The target is a gamma carbonic anhydrase family protein from Actinomycetota.

Target sequence: MTEDLATIVGRGCTIGHLAHLEGCTVEDEALVGTGSIVLHEAVIGARALVGAGAVVPGRMHVPPGSMALGTPAKIREGVDTDPLILPGVKTYISRGRTFREQMRRID

Starting minibinder sequence: SAAGRLRVRAEGNILTIRVGNDAFEVELDRPAPDMEGTVESADRRNLEPILYEYIEDRAFQVRVRDGVLQVILIDLDTGEMRRLERPLSPDN

Modelled complex:
């Protein structure tokens, strides 16, 4: 039987629907994606992002500002997570191209 | 406030997104394997993000923020992002 461990969630986190947190630590302003699983003694660093449906193995440390994607999750660094996490961040994803043709209404 | 559902489906180079009665297609840079995801919320104007790595080194994120559908296409290898936005229909 697995012992119960406290789950600790910092300030300003987004915990997605159906996310399953099992005795882990989620540091401030992290995003834990919908349907993900974060196992015991894992640490999700500040402003880190756990992808939808990802499975973070027990005792894994996801560095601050990094991403954990897949099942089992792999850590990816080098992608700025702030525009993906913070609700008020104006993105400067600056491509001088119009993107309207890449998304169209279909109903 | 009305509840909302965000549904995403990827197949080939097309990401299909449905939010209530609104539907959209987004062209992906690479073909995706078949996949789908769903998010529900008590507030249809603000739905939590769904981010998937749909192939190695490519991801998308979809969310609704203040009644605006936001899609970010991410090149995980370079860190480059493209943001696409469309307002949702008022009240449906």
């Amino acid at each position: 039987m697995t012992e119960d461990l406290a789950t600790i969630v910092g300030r300003g986190c987004t915990i997605g629907h159906l996310a399953h947190l099992e005795g882990c630590t989620v540091e401030d302003e992290a995003l834990v994606g919908t349907g993900s699983i974060v196992l015991h003694e894992a640490v999700i660093g500040a402003r880190a992002l756990v992808g939808a449906g990802a499975v973070v193995p027990g005792r894994m440390h996801v560095p601050p500002g990094s991403m954990a994607l897949g099942t089992p999750a792999k850590i990816r660094e080098g992608v700025d997570t702030d525009p993906l996490i913070l609700p008020g961040v104006k993105t400067y994803i600056s491509r001088g191209r119009t993107f309207r043709e890449q998304m169209r209404r279909i109903d | 406030s009305a509840a909302g559902r965000l549904r995403v489906r990827a197949e080939g180079n097309i990401l299909t997104i449905r939010v209530g009665n609104d539907a959209f297609e987004v062209e992906l840079d690479r073909p995706a394997p078949d996949m789908e995801g769903t998010v529900e919320s008590a507030d249809r104007r603000n739905l939590e993000p769904i981010l998937y790595e749909y192939i190695e080194d490519r991801a998308f994120q979809v969310r609704v923020r203040d009644g605006v559908l936001q899609v970010i296409l991410i090149d995980l290898d370079t860190g480059e992002m493209r943001r696409l936005e469309r307002p949702l229909s008022p009240d449906n």

Every structure and every judgment of binding here comes from computation, and none has been measured.

We begin with A23->E/L51->I. Binder A23 hydrogen-bonds backbone to backbone with target I106 and rests against it. Binder L51 makes a similar bond with target A52, and lies against target L49 and M67. The variant's affinity is estimated to be far lower than that of the starting design. It has no reliable placement on the target. An added charge or a beta-branched side chain might disturb these close strand contacts, but we cannot tell which substitution is responsible.

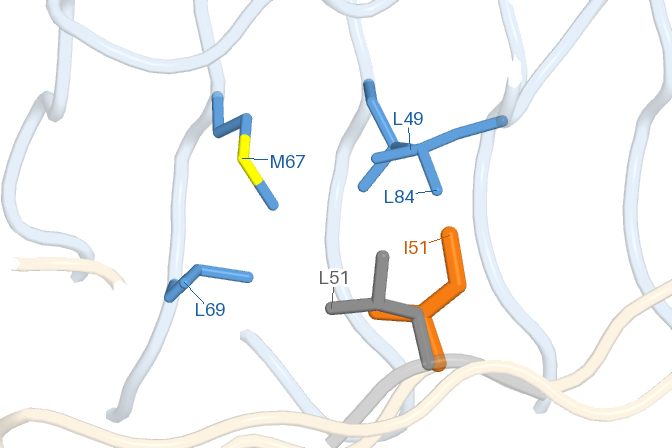
L51->I near target L49, M67, L69 and L84, with the old side chain gray, the new one orange and target residues blue. In every panel, a dashed line is a polar contact in that particular model; the text goes by what most predictions agree on, which may be fewer bonds.

Now take E53->Q. Binder E53 touches target L69 and forms a salt bridge with target R76. The prediction flags a possible large loss of affinity, and again the model cannot settle on a bound arrangement. Glutamine lacks the charge for that bridge, though this alone may not explain so large a drop.

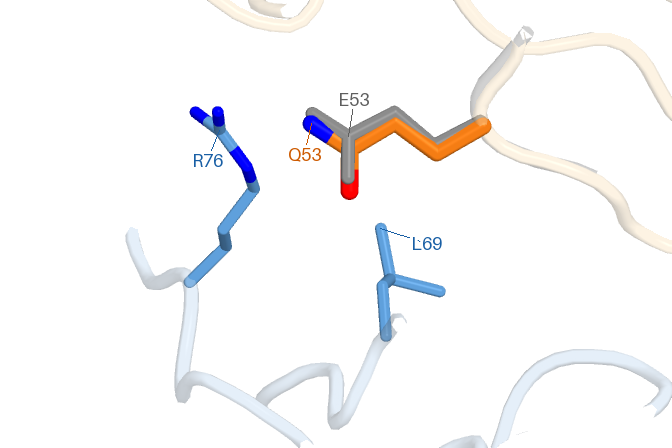
E53->Q near target L69 and R76, with the variant laid onto the earlier design's pose.

In Q61->F/S89->D, binder Q61 lies against target L84 and hydrogen-bonds to its backbone, while S89, in a loop, only grazes target R105. If tested, this variant should come out ahead of the starting design, so it becomes the best design so far and both substitutions carry forward.

F61 gives up the hydrogen bond but stays against target L84, and D89 has no lasting contact. The neighbors shift as well: binder L51 gains target G51 and L69, I74 trades target L84 for V79, and L76 and M81 lose target M67 and P83, respectively. An aromatic ring plausibly suits this nonpolar patch, although the pair is never separated.

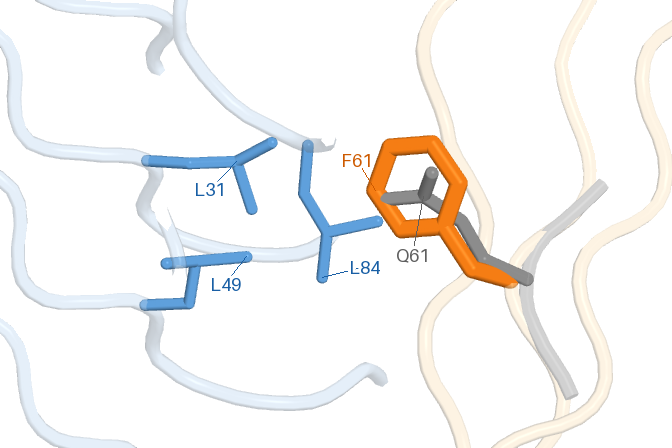
Q61->F near target L31, L49 and L84.

I74->V shortens a binder strand residue that now rests on target V79. This is expected to weaken the complex relative to the best design so far. Valine hardly reaches V79, and new contacts elsewhere, with target D107 and P87, apparently do not compensate. The missing carbon probably leaves the packing looser.

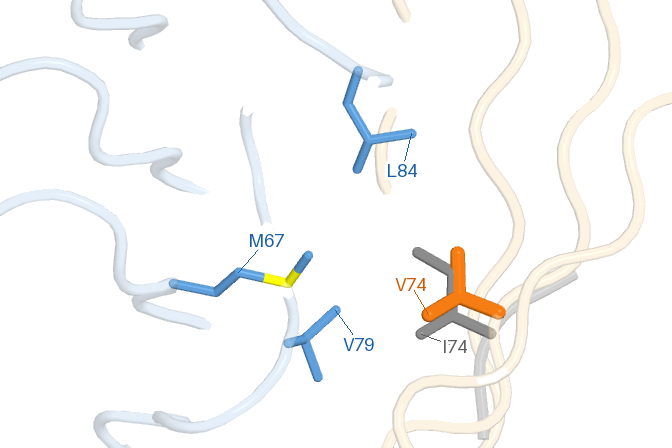
I74->V near target M67, V79 and L84.

With I74->F/R86->Q, that same neighbor of target V79 grows. Binder R86, for its part, touches target M103 and hydrogen-bonds to its backbone. When this variant is modeled, the complex is destabilized.

Q86 preserves both interactions, and F74 reaches target M67 as well as V79. However, binder V39 loses target T34, and binder M81 swaps target L84 for V79. The ring may displace its neighbors, though the lost charge at 86 could also matter.

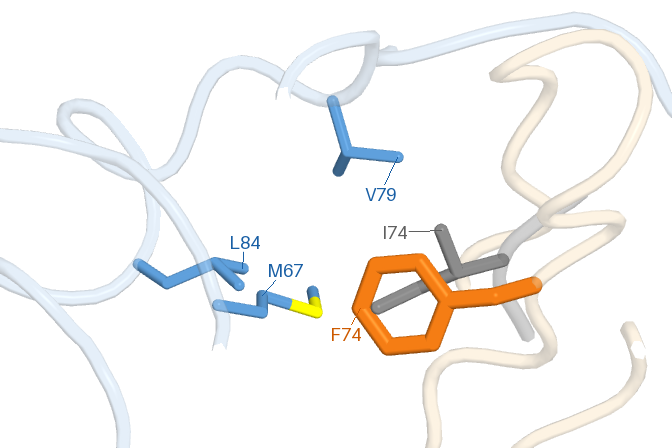
I74->F near target M67, V79 and L84.

We return to E53->Q, this time in the design carrying F61 and D89, where the glutamate still meets target L69 and R76. Set against the best design so far, the variant is predicted to be a roughly equivalent binder, and it is not kept.

Q53 holds on to target L69. Binder residues 53 and 57 both lose their salt bridges with target R76, but binder E56 forms one and adds a backbone hydrogen bond. A nearby acid can apparently stand in, and the same substitution can fare very differently in two backgrounds.

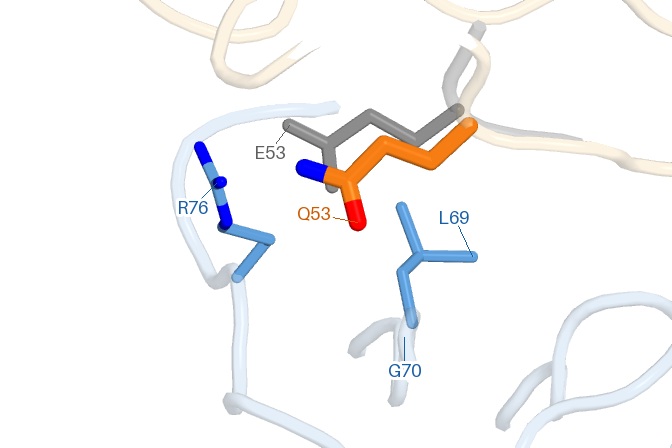
E53->Q near target L69, G70 and R76.

R65->I/I74->V changes two binder strands. R65 only skims target L86, P87 and G88, and I74 sits against target V79. Affinity is estimated to be close to that of the best design so far, which we retain.

V74 again falls nearly out of reach of V79, while I65 settles against target P87. Binder E27 and M81 also pick up target Q102 and P83, respectively. Since the valine alone is unfavorable, I65 may be offsetting its cost.

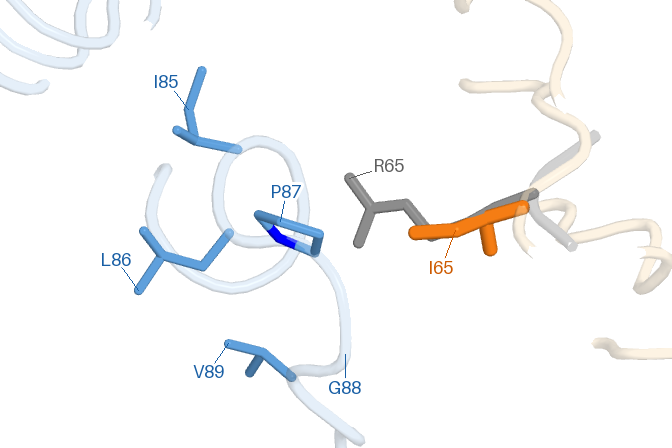
R65->I near target I85, L86, P87, G88 and V89.

Consider M81->R, where the binder's methionine lies against target L84. The prediction points to a possible large loss of affinity. Arginine leaves L84, touches target P83 and hydrogen-bonds to the backbone of target D80. Farther off, binder E25 loses its salt bridge with target R104. The new hydrogen bond seems a poor exchange for that bridge and the nonpolar cover over the leucine.

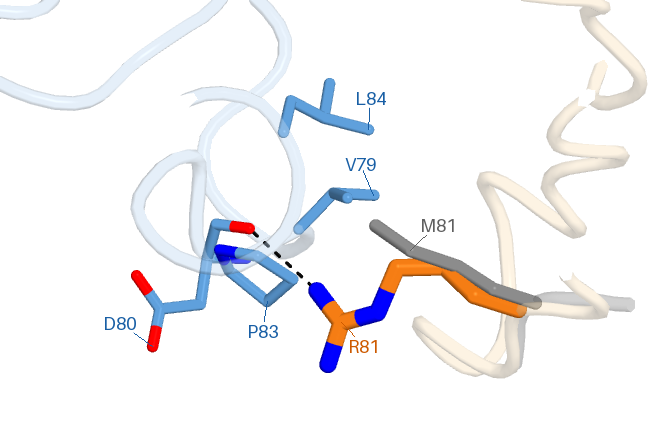
M81->R near target V79, D80, P83 and L84.

In F24->H/Q70->M, binder F24 lies along target M103, R104 and R105, whereas Q70 has no consistent partner. In a test, this variant should come out about level with the best design so far, and neither substitution is carried on. H24 keeps M103 and R105 but loses R104, and M70 just brushes target P83. A smaller, more polar ring seems tolerable, at least in this pairing.

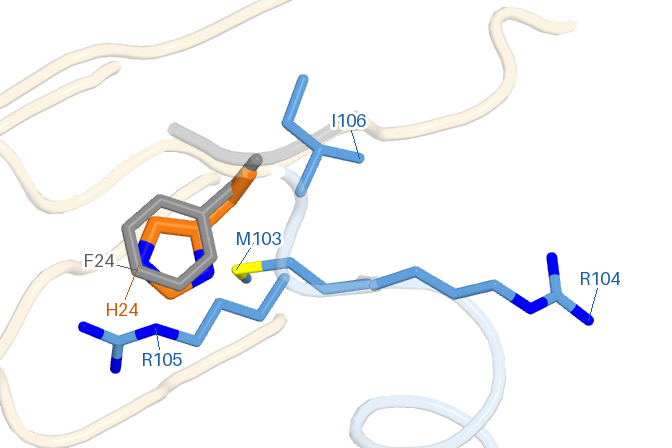
F24->H near target M103, R104, R105 and I106.

E56->D/R83->K preserves both charges. Binder E56, in a loop, is at the edge of contact with target R76, and binder R83 touches target T91. The pair is expected to weaken the complex. K83 still touches T91, while D56 makes no stable contact. Shorter reach might matter, but such small contact changes do not really explain the result.

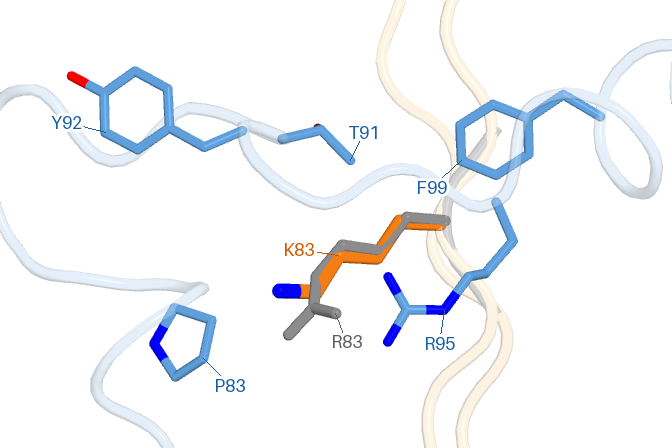
R83->K near target P83, T91, Y92, R95 and F99.

F24->Y/P49->W enlarges the binder ring beside target M103, R104 and R105, and replaces a loop proline that touches target L31. Modeling gives a less stable complex than the best design so far.

Y24 keeps all three neighbors, and W49 adds target T14 to L31. Several contacts appear elsewhere, though binder D57 loses its salt bridge with target R76. The proline may help shape its loop, but we cannot separate its loss from the added hydroxyl. Touching more of the target evidently need not improve a prediction.

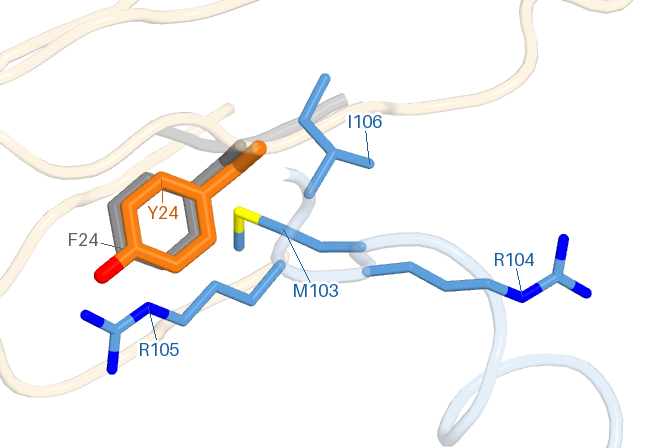
F24->Y near target M103, R104, R105 and I106.

E53->W puts a large ring in place of the binder acid that meets target L69 and R76. Compared with the best design so far, it is predicted to be a weaker binder. Tryptophan covers target L69 and G70 but cannot form the salt bridge. Unlike the glutamine in this background, it comes with no replacement bridge from binder E56, which may be the difference.

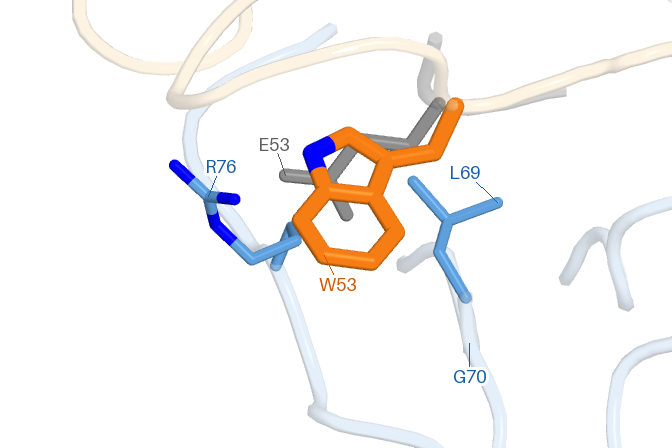
E53->W near target L69, G70 and R76.

E53->I tries a compact hydrophobic side chain at the same site beside target L69 and R76. Its affinity is estimated to be lower than that of the best design so far. Isoleucine keeps L69 and loses the bridge. Binder E56 gains a backbone hydrogen bond to R76 but no salt bridge, and binder E85 picks up target T91. Contact with L69 seems insufficient when the lost charge pairing goes unreplaced.

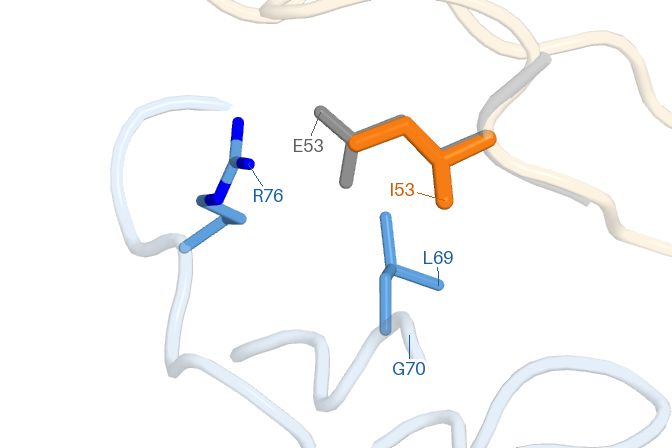
E53->I near target L69, G70 and R76.

L69->D concerns the binder's own L69, a strand residue in only glancing contact with target M103. Here the prediction flags a possible large loss of affinity. No trustworthy bound structure emerges. So faint a contact hardly explains this; the leucine may instead support the binder's fold, or occupy nonpolar surroundings where a charge is costly.

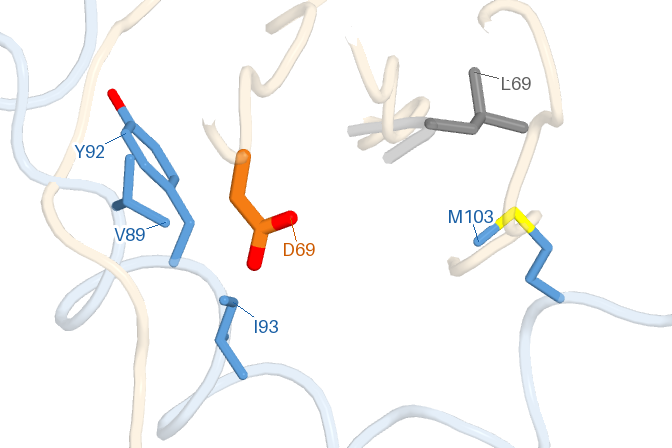
Binder L69->D near target V89, Y92, I93 and M103, with the variant laid onto the earlier design's pose.

In E48->P/V71->I, binder loop residue E48 hydrogen-bonds to the backbone of target H17, and binder V71 rests on target M103. If tested, the variant should fall behind the best design so far. I71 keeps M103, but P48 loses the hydrogen bond and merely grazes target T14. That lost bond is a plausible cause, though a stiffer loop or extra bulk at 71 could contribute.

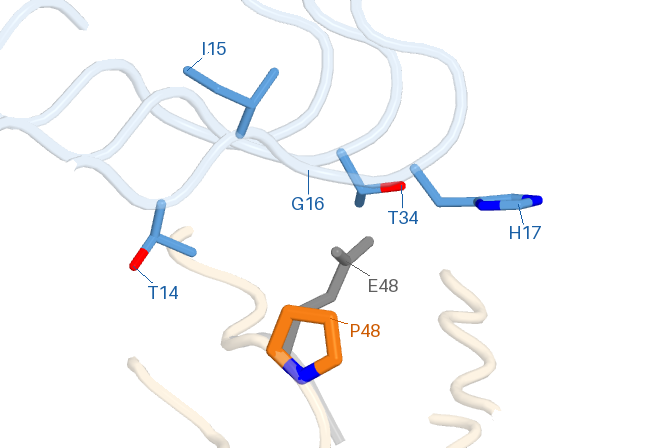
E48->P near target T14, I15, G16, H17 and T34.

G37->F adds a side chain at a binder strand position with no regular target contact. This is expected to strengthen the complex greatly, and the variant becomes the best design so far.

The ring lies against target T34, A52 and G53. These small residues probably leave room for it to cover surface that glycine cannot reach, and phenylalanine also generally suits a strand better. Elsewhere, binder A23 gains contact and a backbone hydrogen bond with target D107, while binder D22 comes near that residue's like charge. Those shifts also occur with E53->W, so the ring's own packing is the likelier explanation.

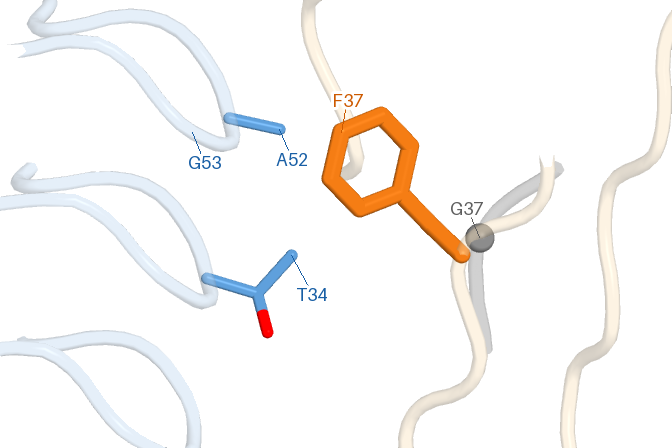
G37->F near target T34, A52 and G53.

The best design overall therefore carries G37->F/Q61->F/S89->D. It is predicted to bind far better than the starting design, and its interface is modeled with confidence.

Final sequence: SAAGRLRVRAEGNILTIRVGNDAFEVELDRPAPDMEFTVESADRRNLEPILYEYIEDRAFFVRVRDGVLQVILIDLDTGEMRRLERPLDPDN

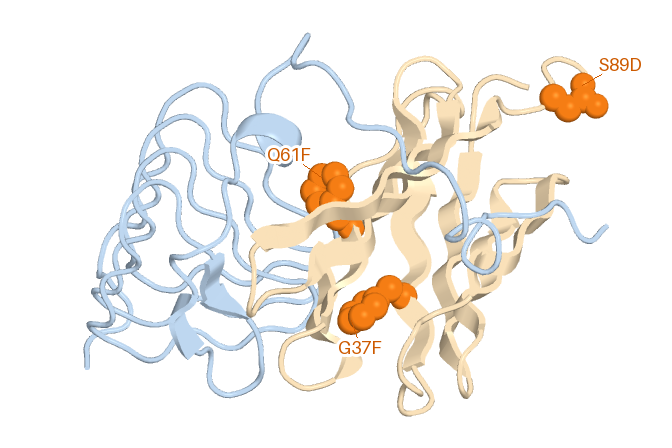
The whole final complex, with the target pale blue, the binder pale orange and the side chains that differ from the start as orange spheres.

So what does this target want? The predictions favor a binder that pairs backbone to backbone with target R104 and I106 through positions 25 and 23, and with target A52 through position 51. They favor nonpolar cover over its hydrophobic surfaces: binder L51 on target L49, M67 and L69; F61, I72 and M81 around target L84; a medium-sized I74 on target V79; and F24, V26 and V71 around target M103. The clearest single gain is an aromatic ring at binder position 37, over target T34, A52 and G53.

Among the polar contacts, the favored design has acids facing the target's arginines, with binder D22 at R105, E25 at R104, and E53 and D57 at R76. It also keeps binder E48 bonded to the backbone of target H17.

The predictions argue against arginine at binder position 81 or aspartate at 69, against hydrophobic replacements for E53, and against shortening I74 on its own. Substitutions that fare poorly only as pairs, above all A23->E/L51->I, call for caution without showing which member is at fault.